# Changing an antibody Fv against an ACT domain-containing protein

The target is an ACT domain-containing protein from Candidatus Micrarchaeota.

Target sequence: MKELLVLAKDRIGLLADLSYALGQENVNIESISADTMGDKAVIHLVVSDEKKGKEILERRGFIVLSSDAMVVKVIDRPGELAKVARTLSDAKVNIKNVQLVTKERNIALYLFRVDNVKKASSLLKGYM

Starting heavy chain (HC) and light chain (LC), each numbered sequentially: VH: QVQLVQSGAEVKKPGASVKVSCKASGYIFDIHWIHWVRQAPGQGLEWIGKILPYSGYTHFNQKFEDRATLTVDRSTSTVYMELSSLRSEDTAVYYCAKAWENDLDYWGQGTTVTVSS VL: DIQMTQSPSSLSASVGDRVTITCRTSGNIHGFLAWYQQKPGKAPKLLIYNANSLEDAVPSRFSGSGSGTDYTLTISSLQPEDFATYYCQHYYDLPSTFGGGTKVEIK

The predicted pose of the binder on its target:
Amino acid sequence: MKELLVLAKDRIGLLADLSYALGQENVNIESISADTMGDKAVIHLVVSDEKKGKEILERRGFIVLSSDAMVVKVIDRPGELAKVARTLSDAKVNIKNVQLVTKERNIALYLFRVDNVKKASSLLKGYM
Amino acid sequence: QVQLVQSGAEVKKPGASVKVSCKASGYIFDIHWIHWVRQAPGQGLEWIGKILPYSGYTHFNQKFEDRATLTVDRSTSTVYMELSSLRSEDTAVYYCAKAWENDLDYWGQGTTVTVSS
Amino acid sequence: DIQMTQSPSSLSASVGDRVTITCRTSGNIHGFLAWYQQKPGKAPKLLIYNANSLEDAVPSRFSGSGSGTDYTLTISSLQPEDFATYYCQHYYDLPSTFGGGTKVEIK
Repeated sequence: MKELLVLAKDRIGLLADLSYALGQENVNIESISADTMGDKAVIHLVVSDEKKGKEILERRGFIVLSSDAMVVKVIDRPGELAKVARTLSDAKVNIKNVQLVTKERNIALYLFRVDNVKKASSLLKGYM
Repeated sequence: QVQLVQSGAEVKKPGASVKVSCKASGYIFDIHWIHWVRQAPGQGLEWIGKILPYSGYTHFNQKFEDRATLTVDRSTSTVYMELSSLRSEDTAVYYCAKAWENDLDYWGQGTTVTVSS
Repeated sequence: DIQMTQSPSSLSASVGDRVTITCRTSGNIHGFLAWYQQKPGKAPKLLIYNANSLEDAVPSRFSGSGSGTDYTLTISSLQPEDFATYYCQHYYDLPSTFGGGTKVEIK
């Protein structure tokens, strides 16, 4: 079973609404966890029907990240993003795209797209 | 500051196509929905569809599904709405609007499209 | 498609009046409703989202309430700048649809 990674605005009732949308069309949540930073939430889901679940969530305006995506928390200081990028390149993980999602205090949340998410996630688990 | 700047007014003949641009700035373009809504003269608002620049995912109002196309150029932070097989009933102001989910928090200035023979 | 019935279609009011606009839906929209203000020649402006959440920089005289199929926008004390047309929008299911509008005029 493949994890769905959802990016959303953090708000009251967020998880309830997400769960309701899936349940109405008979998609069970097998596993769910959420992490918040500023006004953003990152939701990790395992569902009974991944393709149907993604379609339901996108219809309701949720952002379902692609299978080559990961979310990385980085200290917002010069050189810290470069350290993450170097860690990946040293392990021969190609970075397709990096995008700043949000900042809060001294932490920045980045969306990375990579050619090997499993390897990248193992290398960067202290940043996730 | 969030801005959505749309292309200028268009005059078209029935059967033609129109392509309206919406250039975004002041926010993280890829991870916000762009919706398209139109308003015929003296009428209310009609939802056309939406696109997420991050993925290119689109959804359309069924009324427009076979005539409307939404595309994105991420390098210029621009969304395009194309409507084909134009009719006089398509005369309207066309708006793009930004959303984190589906509530349209910032709107473009609108693009007047006039379809007349 | 979920139909939005907005009432009244127009009303006349004086500065300081309490104004109430209703939006009724053909099916339960579970609070996924927004209210917009539109002035002539301008794009709509978001006032209320998720039925009762006030958009940033919108005056507190605006409030939203309701659930299920019945929703209300209230202006507690009408100001000169509030004379406009107001629209509700649901975004529970696709397509998203708008109410027919309520024109608020000076009397």

All structures and binding effects described here are computed predictions, not measurements.

## Step 1: HC L to E at position 52

How does this change rate for binding?

Very harmful, by prediction. HC L52 rests against target I63, and with E there, no reliable binding arrangement emerges. A charge probably suits this hydrophobic contact poorly. The starting design stays.

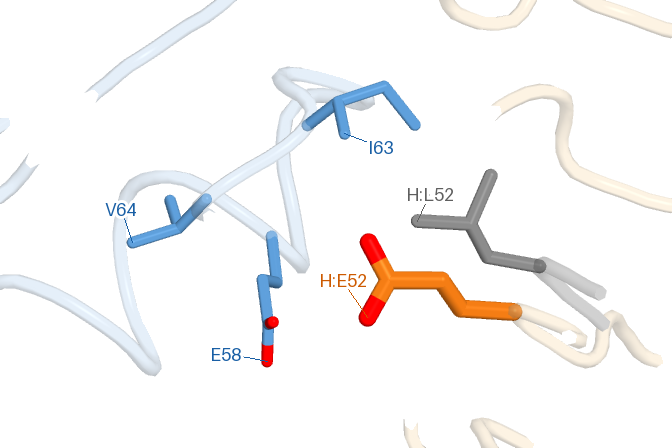
HC L to E at position 52, with the old side chain gray, the new one orange and target E58, I63 and V64 blue. Throughout, dashed lines are the polar contacts of just the one model drawn; the discussion ignores those that don't recur across predictions.

## Step 2: HC E to D at position 101

Does shortening this side chain hurt or help binding?

It is predicted to hurt badly. HC E101 forms a salt bridge with target R11, while the D variant cannot be placed on the target with confidence. Since D keeps the charge, reach may be what matters. E101 remains.

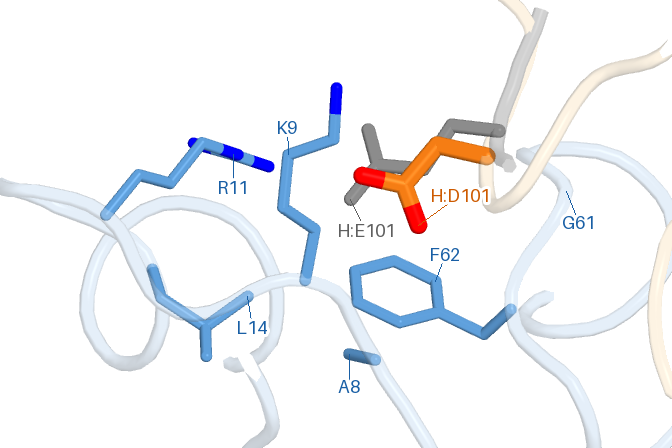
HC E to D at position 101, with target K9, R11 and G61.

## Step 3: HC E to H at position 101

What does H at the same position do to affinity?

It sharply reduces predicted affinity, and the bound structure is again uncertain. H lacks the negative charge that pairs with target R11, so this site seems to need both the charge and the length of E. The change is dropped.

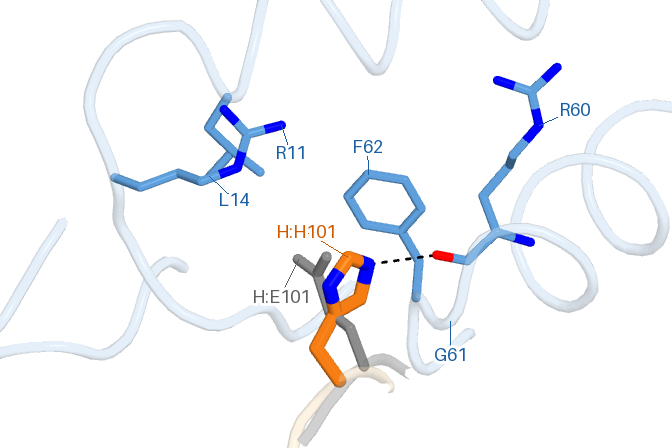
HC E to H at position 101, with target R11, R60 and F62.

## Step 4: HC W to F at position 100

With this smaller aromatic group, should we expect the binder to improve?

Yes, improvement is expected. HC F100 lies against the same target residues as W did: L7, A8, K9, K40 and I63. Elsewhere, HC D103 gains a salt bridge with target K9, and HC Y57 now touches and hydrogen-bonds to target E55. The smaller ring may let neighboring loops settle more snugly. This becomes the best design so far.

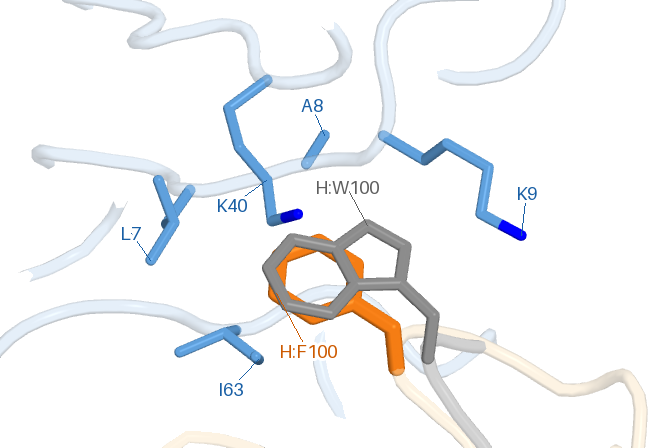
HC W to F at position 100, with target L7, A8, K9, K40 and I63.

## Step 5: HC D to E at position 30

How does lengthening this acidic side chain rate for binding?

Neutral, by prediction. Either residue touches and hydrogen-bonds to target Q99, so the extra length appears to add little. LC H30 loses its hydrogen bond to target Y20 and LC Y92 its packing there, at no evident net cost. HC D30 stays.

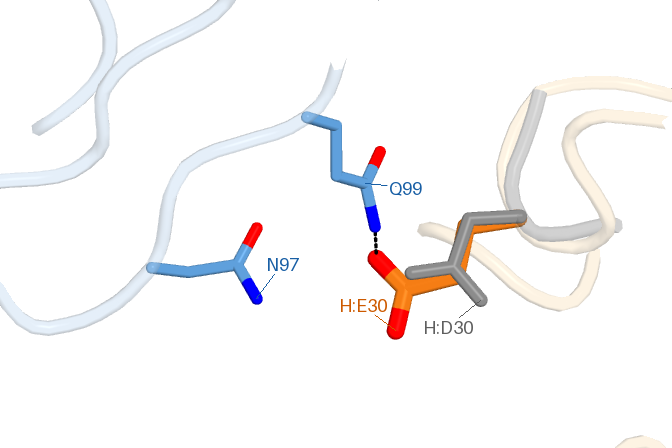
HC D to E at position 30, with target N97 and Q99.

## Step 6: HC Y to S at position 54 and Y to R at position 57

Does this pair hurt or help binding?

It is predicted to hurt greatly. HC Y54 sits against target L65, S66 and L111 and hydrogen-bonds to the backbone and side chain of S66, while HC Y57 meets target E55 and E58. With both replaced, no dependable complex is found. Losing the rings is a plausible cause, but neither change can be blamed alone. Both are discarded.

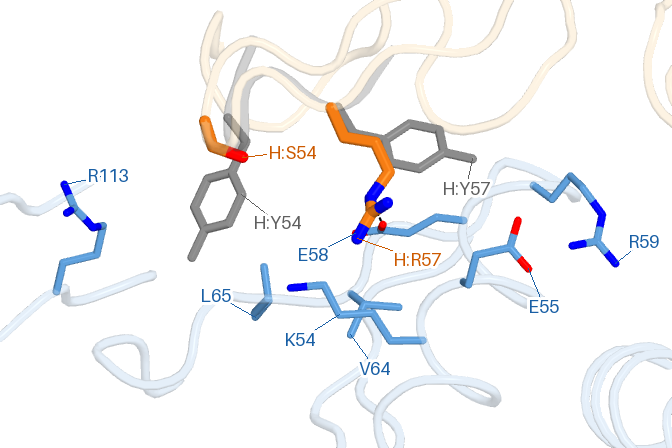
HC Y to S at position 54 and Y to R at position 57, with target E55, E58, L65 and R113.

## Step 7: HC Y to K at position 54

What does this single change do to affinity?

It lowers predicted affinity steeply, leaving no trustworthy picture of the new contacts. K lacks the flat ring that lies on target L65 and L111, and nearby target R113 may repel its charge. HC Y54 is retained.

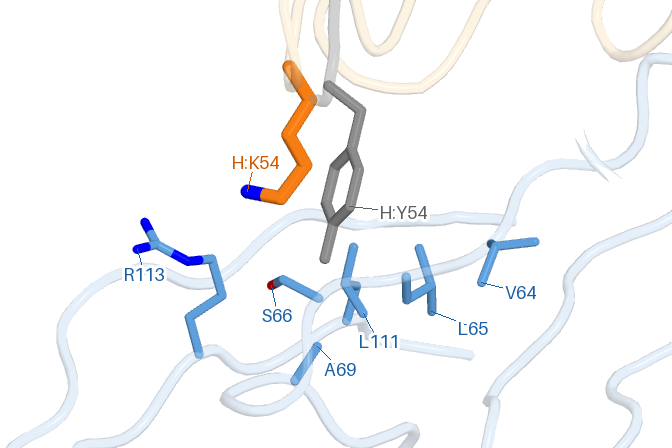
HC Y to K at position 54, with target L65, S66, L111 and R113.

## Step 8: HC D to E at position 30 and Y to H at position 57

If we introduce both, should we expect a better binder?

Yes, a gain is expected. HC H57 gives up the contacts Y made with target E55, packs against target K54 and E58, and hydrogen-bonds to E58. HC H59 also gains packing and a hydrogen bond with that residue, and HC E101 reaches target A8. HC E30 still touches target Q99 but loses the hydrogen bond.

Because E30 alone is neutral in step 5, H57 probably drives the gain, though the two could cooperate. Both join the best design so far.

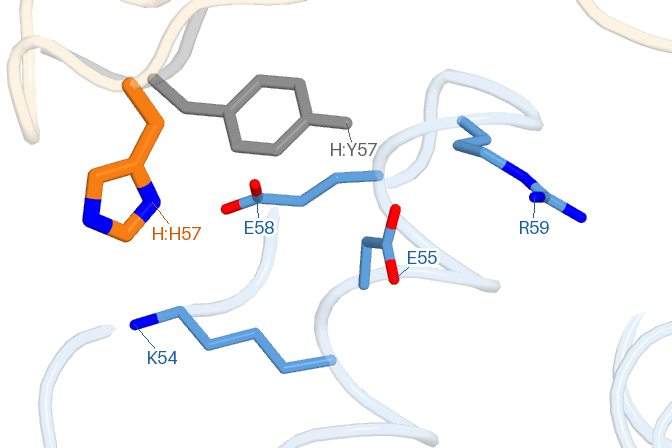
HC Y to H at position 57, with target K54, E55, E58 and R59.

## Step 9: HC H to E at position 57

How does an acidic residue here rate for binding?

Harmful, according to the prediction. HC E57 makes a salt bridge with target K54 but puts its negative charge beside target E58, which loses its hydrogen bonds to HC positions 57 and 59. Repulsion and lost bonds likely outweigh the new pairing. H57 stays.

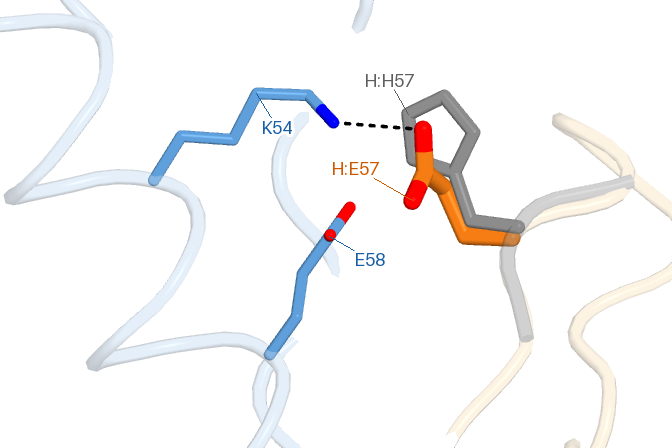
HC H to E at position 57, with target K54 and E58.

## Step 10: LC F to N at position 32

Does this change hurt or help binding?

It is predicted to help. LC F32 presses against target D17, whereas N32 makes no consistent contact. HC I28 picks up target L100, and HC K50 loses its hydrogen bond to the backbone of target R59. Removing a hydrophobic ring from beside a charge may be favorable, but the contacts do not clearly explain the gain. N32 is carried forward.

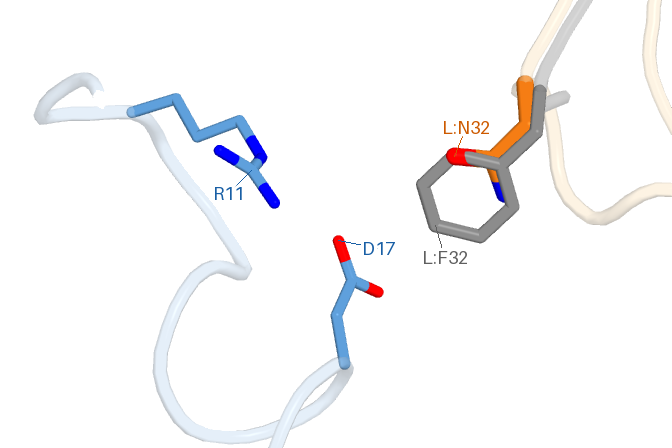
LC F to N at position 32, with target R11 and D17.

## Step 11: HC I to T at position 28 and LC L to F at position 94

What do these changes together do to affinity?

They raise predicted affinity. HC I28 lies on target L100 and V101, while T28 touches target Q99 and hydrogen-bonds to the L100 backbone. LC F94 still packs against target R59 but lacks the backbone hydrogen bond that L94 makes to it.

Elsewhere, HC K50 regains its bond to target R59, and LC N32 hydrogen-bonds to target D17. Losses include the salt bridge from LC D93 to target R59 and the hydrogen bond from LC Y92 to target Q24. Neither change can be credited alone, and both enter the best design so far.

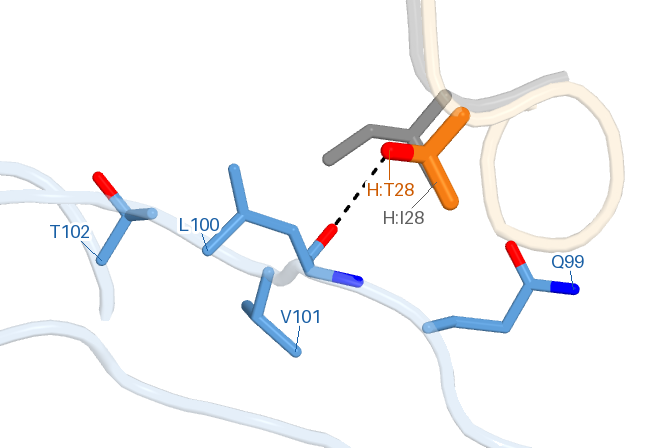
HC I to T at position 28, with target Q99, L100 and V101.

## Step 12: LC Y to W at position 92

Should we expect a larger ring here to improve the binder?

No, little difference is expected. LC W92 keeps the packing against target Y20 and R60 and the hydrogen bond from its own backbone to R60. It also reaches target D17, but LC N32 loses its bond there, so the effects may cancel. Y92 remains.

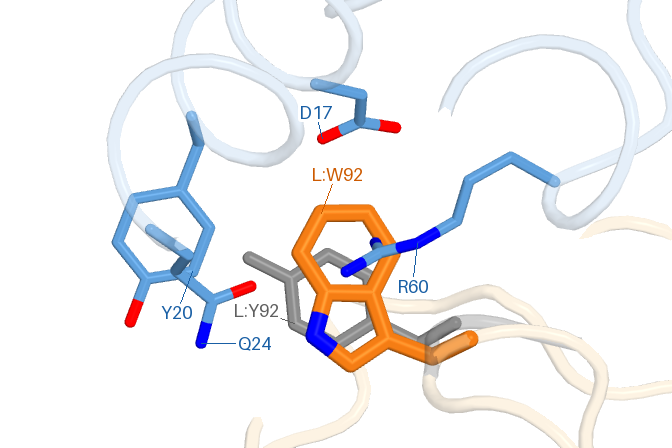
LC Y to W at position 92, with target D17, Y20, Q24 and R60.

## Step 13: HC I to N at position 31 and Y to F at position 54

How does this pair rate for binding?

Severely harmful, by prediction. HC I31 rests on target V101, whereas N31 only grazes target I63, L100 and V101. HC F54 keeps much of the ring packing but, lacking a hydroxyl, loses the hydrogen bonds to target S66. Either loss or both could be responsible, and neither change is kept.

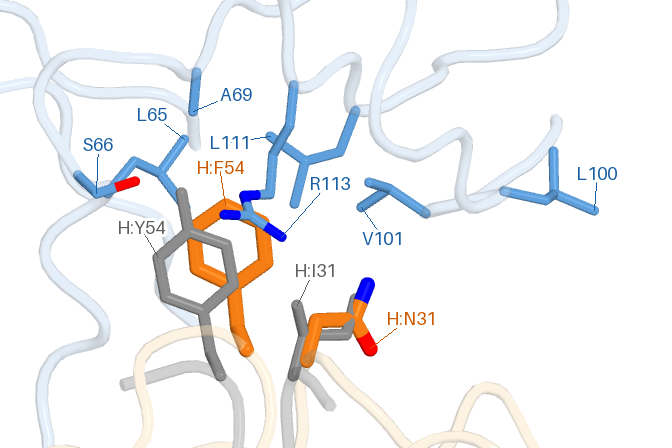
HC I to N at position 31 and Y to F at position 54, with target L65, S66, V101 and L111.

## Step 14: HC Y to D at position 54

Does a negative charge here hurt or help binding?

It is predicted to hurt. HC D54 forms a salt bridge with target R113 but gives up the packing on target L65, S66, L111 and R113 and the hydrogen bonds to S66. The charge pair apparently cannot replace them, so Y54 stays.

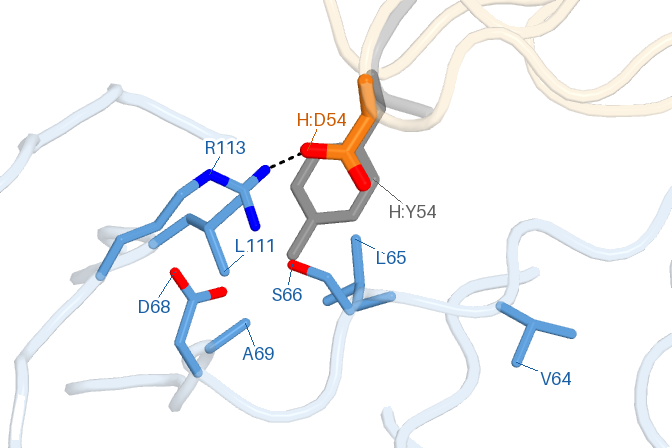
HC Y to D at position 54, with target L65, S66, L111 and R113.

## The final design and what the target wants

The best design overall comes from step 11 and is predicted to bind far better than the start, with a confidently modelled interface. It carries HC T28, E30, H57 and F100, plus LC N32 and F94.

Final sequence: VH: QVQLVQSGAEVKKPGASVKVSCKASGYTFEIHWIHWVRQAPGQGLEWIGKILPYSGHTHFNQKFEDRATLTVDRSTSTVYMELSSLRSEDTAVYYCAKAFENDLDYWGQGTTVTVSS VL: DIQMTQSPSSLSASVGDRVTITCRTSGNIHGNLAWYQQKPGKAPKLLIYNANSLEDAVPSRFSGSGSGTDYTLTISSLQPEDFATYYCQHYYDFPSTFGGGTKVEIK

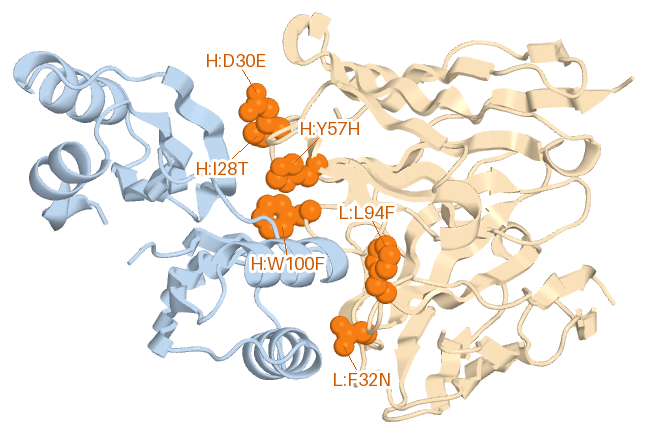
The final complex, with the target pale blue, the binder pale orange and side chains that differ from the start as orange spheres.

The predictions favor a hydrophobic core in which HC L52 and F100 meet target I63 and HC I31 meets target V101. They prefer Y at HC position 54, probably for both its ring and its hydroxyl, and the long acidic E at HC position 101, opposite target R11.

Around that core, they favor HC H57 as a hydrogen-bond partner for target E58 and the small, polar LC N32 near target D17. HC T28 and LC F94 are supported only as a pair, while LC position 92 accepts Y or W.

The predictions argue against charge at HC positions 52 and 54, an acid at HC position 57, and a shorter or nonacidic side chain at HC position 101. Here, a new salt bridge does not appear to repay the loss of existing packing or hydrogen bonds.